Q: What is the target, and where does the binder sit?

A: It is ribosomal RNA large subunit methyltransferase H, from the Terrabacteria group. A 65-residue minibinder lies across helices and loops that present both hydrophobic and polar side chains. All structures and rankings here come from computation, not measurement.

Q: The target sequence is: MKIKLVVVGKLKEKYLKDGIAEYVKRMGTMLPLEIIELADEKIPDNASEKEAEALKKREGEKILSRIQAGDQLAILAIQGKLMSSEEVADFVKKAEVYGTGNLVFVIGGSLGLSKEVYQRSDLQISFGRMTLPHQLMRLVLVEQIYRAQMINRGSAYHK

The starting binder, our first baseline, is: HPPLTREEESVLSLVEAVELLAPILSKGNDERPWNALEGQADNFAKNPRFRKFAARLQAFIRKYR

Predicted complex (target, then binder):
């Protein structure tokens, strides 16, 4: 099993790129993490609710095109389950032991995730009821995936 | 000390993750991550159950920002 992180949008800051790349490198000897960046849809400032929904649906289709039938899918959602690092580690372990494909995490774009992505998801995770900037969420999630793997390996990294 | 509730453990996990990211966050000249973390700390502070974790995150922000 490998772990995939499908994200909408690109990192703009070198310090964030370098920081995330270090965690990806550390996971190269464990369950490797692959990050798949999708281009975000640019939305006009005056877009209608209908136009915004159509853009969300198109982004959702791009996201789902990267998901195989046997994959376990976790999405970041503000109203999702507040989970401890131990609970995330348990989810990763269960996906490895009982899953038939890869484990995929998704961070959506500024519009959020489409209904179809929610319906496909197996788990909805929250880092809190306030939205963090997507670039910061990516860094935090990458660290939490690394921490989950260290927990499952019995490492002192997690205290 | 009483054991943490499930929600308290999840909030603690977020705070611990952010604290370990200090070397990365401190290298940036970007206030947006710090503003977002301060907003999250303020949100946690509204709930008495999370007040100690909010205070811990606020102290971290003051130290490394």
């Amino acid at each position: 099993m490998k772990i995939k992180l499908v994200v909408v949008g690109k990192l703009k800051e070198k310090y964030l790129k370098d920081g995330i790349a270090e965690y990806v490198k550390r996971m190269g000897t464990m369950l490797p993490l692959e990050i798949i960046e999708l281009a975000d849809e640019k939305i006009p400032d005056n877009a209608s609710e209908k136009e915004a929904e159509a853009l969300k649906k198109r982004e959702g289709e791009k996201i789902l095109s990267r998901i195989q039938a046997g994959d376990q899918l976790a999405i970041l959602a503000i109203q999702g389950k507040l989970m401890s690092s131990e609970e995330v580690a348990d989810f990763v372990k269960k996906a490895e032991v009982y899953g038939t494909g890869n484990l995929v995490f998704v961070i959506g774009g500024s519009l959020g995730l489409s209904k179809e992505v929610y319906q496909r998801s197996d788990l909805q995770i929250s880092f809190g009821r306030m939205t963090l900037p997507h670039q910061l969420m990516r860094l935090v999630l990458v660290e939490q995936i690394y921490r989950a793997q260290m927990i499952n390996r019995g490492s002192a990294y997690h205290k | 000390h009483p054991p943490l509730t499930r929600e308290e453990e999840s909030v603690l996990s977020l705070v611990e993750a952010v604290e370990l990211l200090a070397p990365i966050l401190s290298k940036g000249n970007d206030e947006r991550p710090w503003n977002a973390l301060e907003g999250q700390a303020d949100n946690f502070a509204k709930n008495p159950r999370f007040r100690k974790f909010a205070a811990r995150l606020q102290a971290f922000i003051r130290k490394y920002r």

What happens with the binder edits G28I and Q40L?

A: The variant ranks far lower. In the baseline, binder loop residue G28 grazes target Y15, and Q40, in helix 2, grazes target M130 and L132. The variant cannot be placed reliably, and those faint contacts do not explain why.

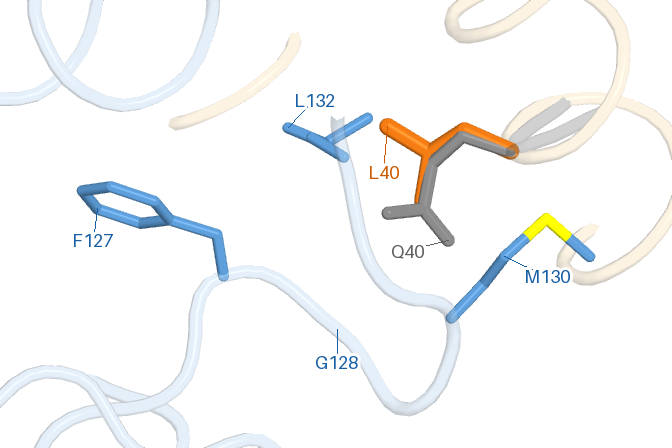
Q40L is shown by target F127, M130 and L132, with the old side chain gray, the new one orange and target residues blue. Each close-up shows one of several predicted models, with close polar atoms joined by dashes; the text goes by what most predictions agree on, which may be fewer bonds.

Q: What about S10E, L14D and A17I, in helix 1?

A: They rank far lower. Binder S10 normally rests on target L82 and L14 on target V140, while A17 skims target E143, Q144 and R147. The new contacts are uncertain, but burying an aspartate against valine is plausibly costly.

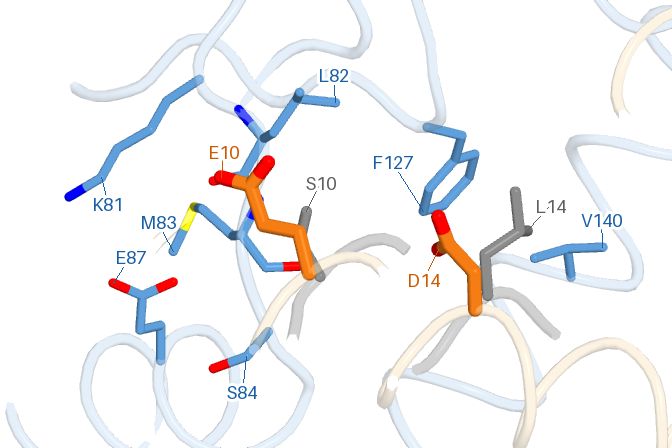
L14D and S10E are shown with target L82, E87, F127 and V140.

Q: And A36F alone, in helix 2?

A: The ranking is essentially unchanged, so the baseline stays. Alanine meets target P133, and phenylalanine also reaches target L136. Binder L20 gains contact with target E22 too. The ring apparently fits without adding an advantage.

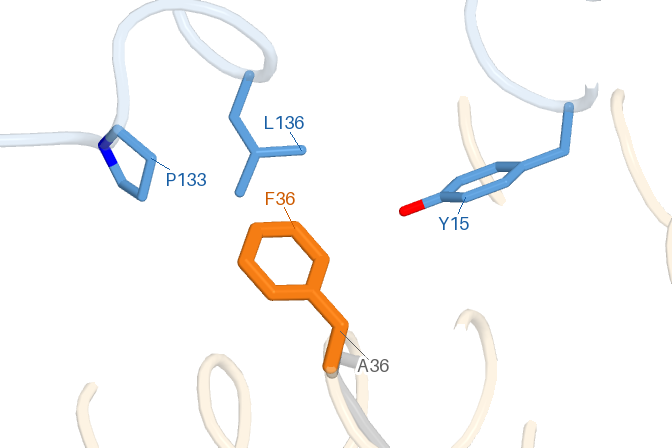
A36F appears beside target Y15, P133 and L136.

Q: How do S13T, E16D and Q40K fare?

A: This trial ranks lower. Binder S13, in helix 1, hydrogen-bonds to the backbone and side chain of target S85, while E16 brushes target R147, H158 and K159. Threonine's extra methyl might disturb those bonds, but there is no dependable pose and no edit is isolated.

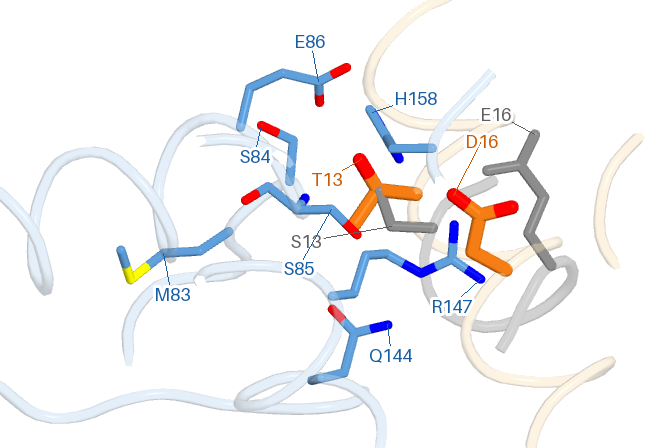
S13T and E16D are drawn with target S85, R147 and H158.

Q: What do E16W and A36K do?

A: Together they rank much lower, with no clear placement. A bulky ring replaces the lightly engaged binder E16, and a charge replaces the alanine against target P133. Either crowding or a poorly solvated lysine could be responsible.

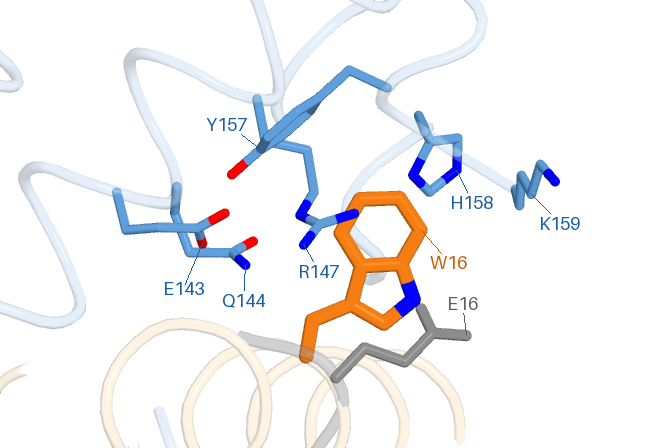
E16W is shown near target R147, Y157 and H158.

Q: How about L37I with Q40M, both in helix 2?

A: The pair ranks far lower. Binder L37 lies against target L136, and isoleucine branches closer to the backbone, which may spoil that fit. Methionine also removes the polar tip of binder Q40. The model leaves their new contacts unresolved.

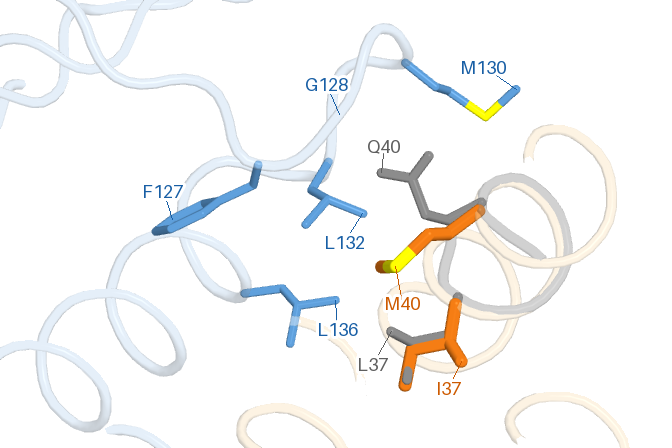
Q40M and L37I appear with target M130, L132 and L136.

Q: What comes of S10A, A36G and Q40K?

A: A far lower rank, and no trustworthy pose. Glycine removes the binder methyl that meets target P133 and tends to loosen helices. That makes it a suspect, although the edits facing target L82 and M130 cannot be separated from it here.

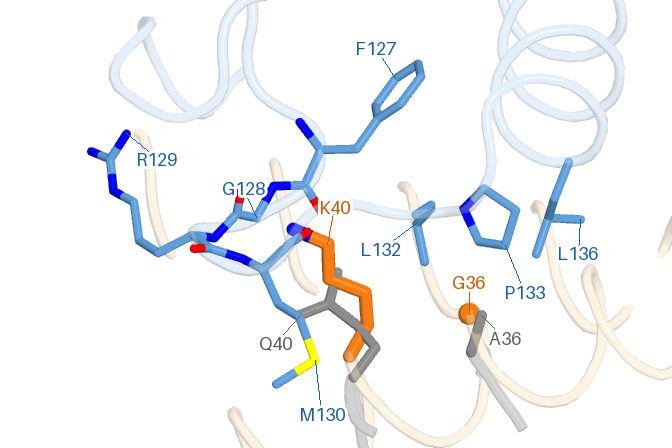
Q40K and A36G are drawn with target F127, M130 and P133.

Q: And R6E, L14K and K27L, along helix 1?

A: They rank far lower. Binder R6 forms a salt bridge with target E87, though it also sits near target K81, and K27 has no steady partner. The variant's placement is uncertain, but glutamate could repel E87, and lysine seems ill suited to replace leucine against target V140.

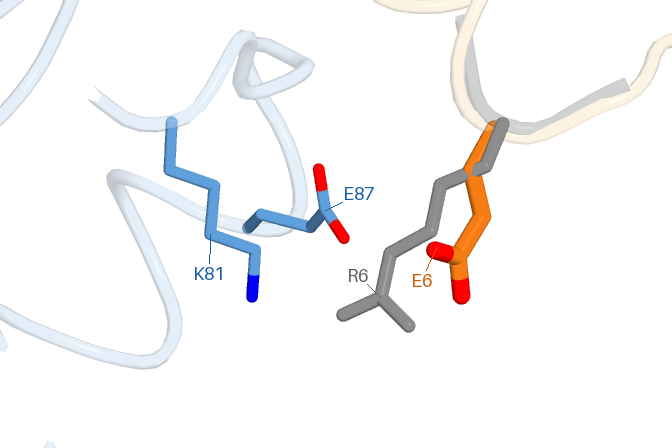
R6E is shown with target K81 and E87.

Q: Where do L21R and I24V land?

A: Far lower than the baseline. In helix 1, binder L21 nestles among target Y23, L139, V140 and E143, and I24 covers target G19 and L139. No reliable pose emerges. Arginine probably brings charge into a largely hydrophobic patch, while valine offers less reach.

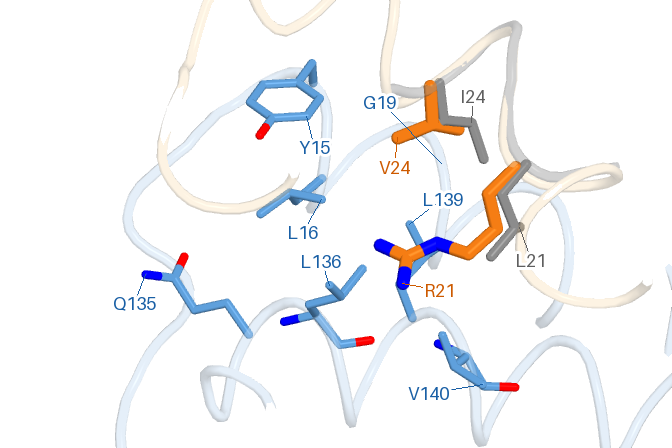
L21R and I24V appear by target G19, L139 and V140.

Q: What is the result of R6Y and Q40W?

A: The design ranks lower, with its contacts unsettled. Tyrosine cannot keep the salt bridge to target E87, and tryptophan may be too bulky beside target M130 and L132.

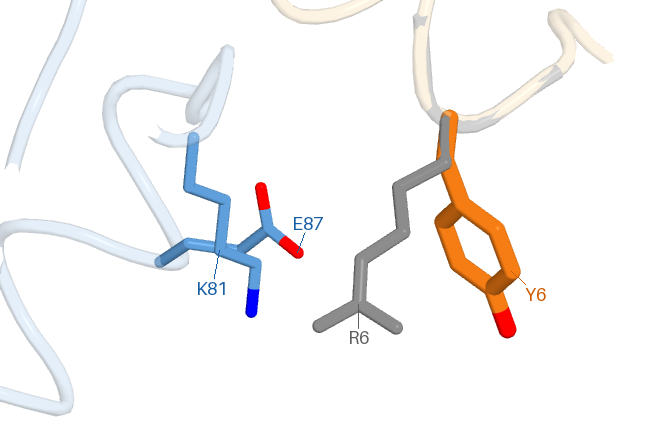
R6Y is drawn beside target K81 and E87.

Q: How does L25P with G39Q compare?

A: It ranks much lower. Binder L25 only brushes target Y15, L136 and L139, and G39, in helix 2, makes no lasting contact. The variant has no convincing placement. Proline lacks a backbone amide hydrogen, so it may distort helix 1.

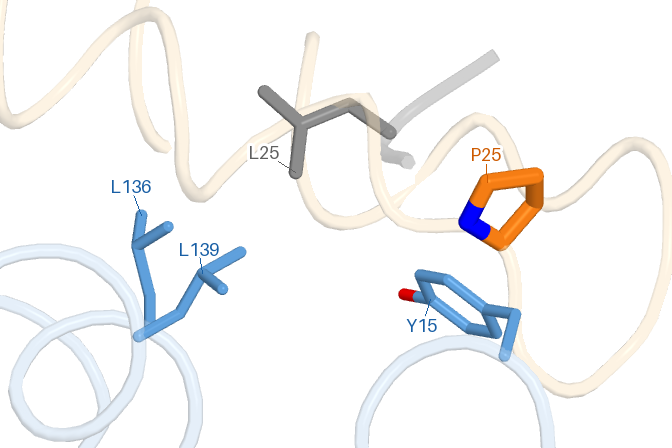
L25P is shown with target Y15, L136 and L139.

Q: What does A17Y do by itself?

A: It ranks lower. Binder A17 lies just within reach of target E143, Q144 and R147. The tyrosine's contacts are uncertain, but the ring may simply lack room. Light contact need not mean there is space to fill.

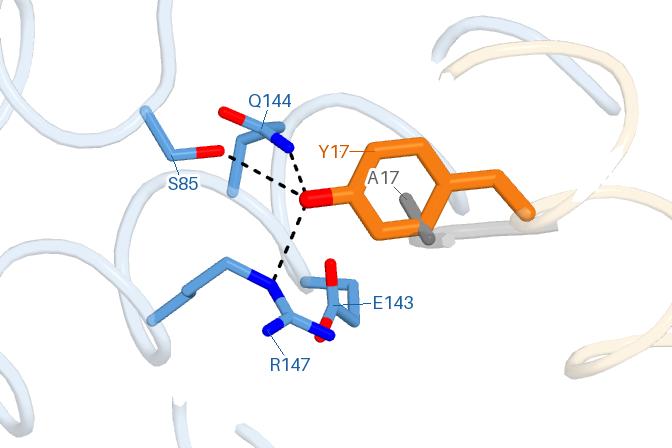
A17Y appears with target S85, E143, Q144 and R147.

Q: What about L20R and Q40K?

A: This trial ranks far higher and becomes the baseline. In helix 1, binder L20 rests on target Y157. Arginine keeps that contact, hydrogen-bonds to the Y157 backbone and lies against target E143, despite the like charge of target R147 nearby. Binder K40 settles onto target M130 and L132 and hydrogen-bonds to the backbones of target F127 and M130. Elsewhere, binder E9 meets target S84, and E16 gains a backbone hydrogen bond with target R147.

Both new side chains offer a long stem for packing and a tip that donates hydrogen bonds, which may suit these loops. Neither earns sole credit, and Q40K also occurs in lower-ranking combinations.

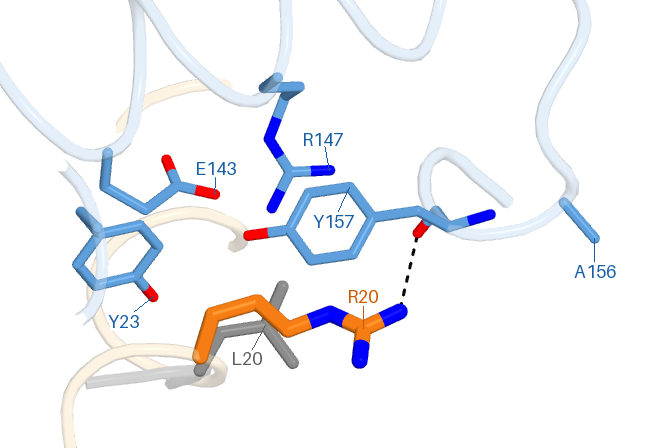
L20R is drawn with target E143, R147 and Y157.

Q: How do L21W and I24F fare on that baseline?

A: They rank far lower, so neither is kept. Binder L21 still sits among target Y23, L139, V140 and E143, with I24 against target G19. The aromatic pair yields no dependable pose, suggesting that size matters here as well as hydrophobicity.

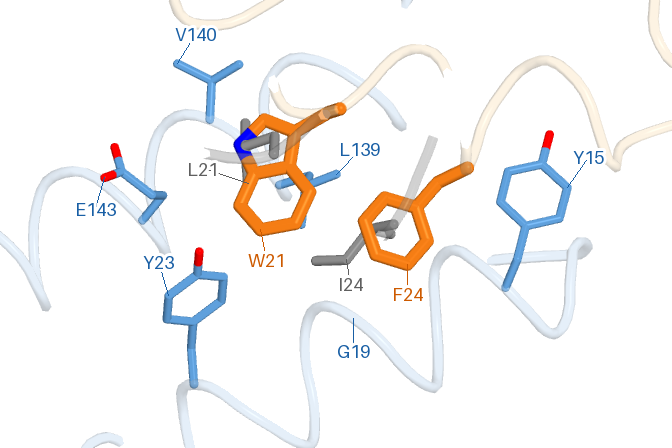
L21W and I24F appear by target G19, Y23, L139 and V140.

Q: And S10A alone?

A: It ranks higher and is carried forward. Alanine keeps serine's contact with target L82 and adds target M83, although binder E7, E9 and L14 lose their packing against target L82, S84 and V140, respectively. A helix-favoring methyl may suit this spot better than a hydroxyl. The earlier drop with A36G and Q40K now points more toward the glycine, though the baselines differ.

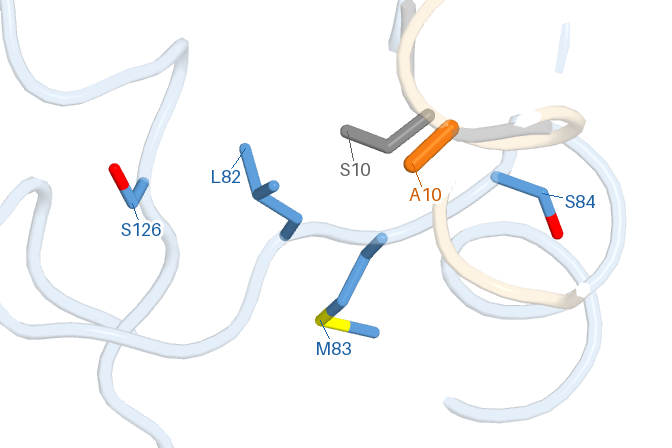
S10A is shown beside target L82, M83 and S84.

Q: What happens with L14F, G28S and P33I?

A: The variant ranks higher, and all three edits join the baseline. Where binder L14 only skims target F127 and V140, phenylalanine presses against both and target L132. In the binder's loop, S28 rests on and hydrogen-bonds to target Y15, which glycine merely grazes. In helix 2, I33 trades proline's packing against target L136 for glancing contacts.

Binder I24 and K27 also gain contact with Y15, while binder D30 loses its hydrogen bond and packing there, along with its like-charge approach to target E13. Fuller hydrophobic packing and reduced repulsion may both help, but the contributions cannot be separated.

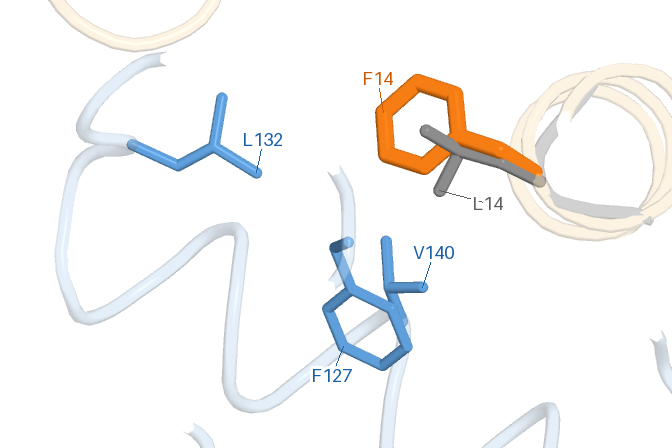
L14F is drawn with target F127, L132 and V140.

Q: Which design ranks highest overall?

A: The one carrying S10A, L14F, L20R, G28S, P33I and Q40K. It ranks far higher than the start, and its interface is predicted with confidence.

Its sequence is: HPPLTREEEAVLSFVEAVERLAPILSKSNDERIWNALEGKADNFAKNPRFRKFAARLQAFIRKYR

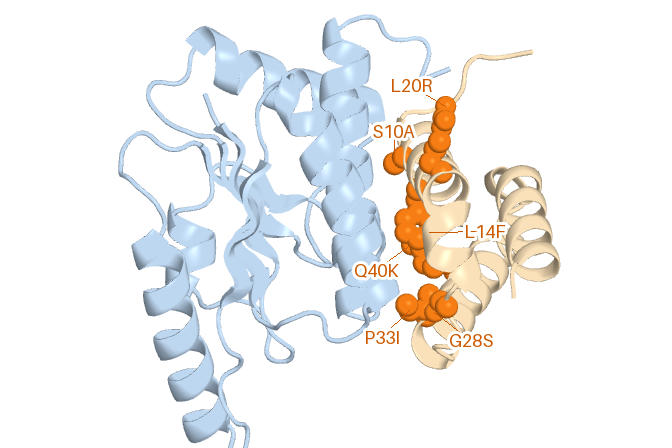
The whole complex shows the target in pale blue and the binder in pale orange, with side chains that differ from the start as orange spheres.

Q: What does this target want from a binder?

A: The predictions favor a closely fitted hydrophobic center: binder F14 against target F127, L132 and V140, medium aliphatic L21 and I24 around target Y23 and L139, and L37 on target L136. Alanine suits binder positions 10 and 17, while position 36 accepts alanine or phenylalanine.

Around that center, they favor small hydroxyl side chains at binder 13 and 28 for target S85 and Y15, arginine at binder 6 for target E87, and long basic side chains at binder 20 and 40 for the backbones of target Y157 and F127.

They disfavor tyrosine at binder 17. Judging only from combined edits, they also argue against charge at binder 14 or 21, paired aromatics at 21 and 24, and helix-weakening residues such as proline at 25 or glycine at 36.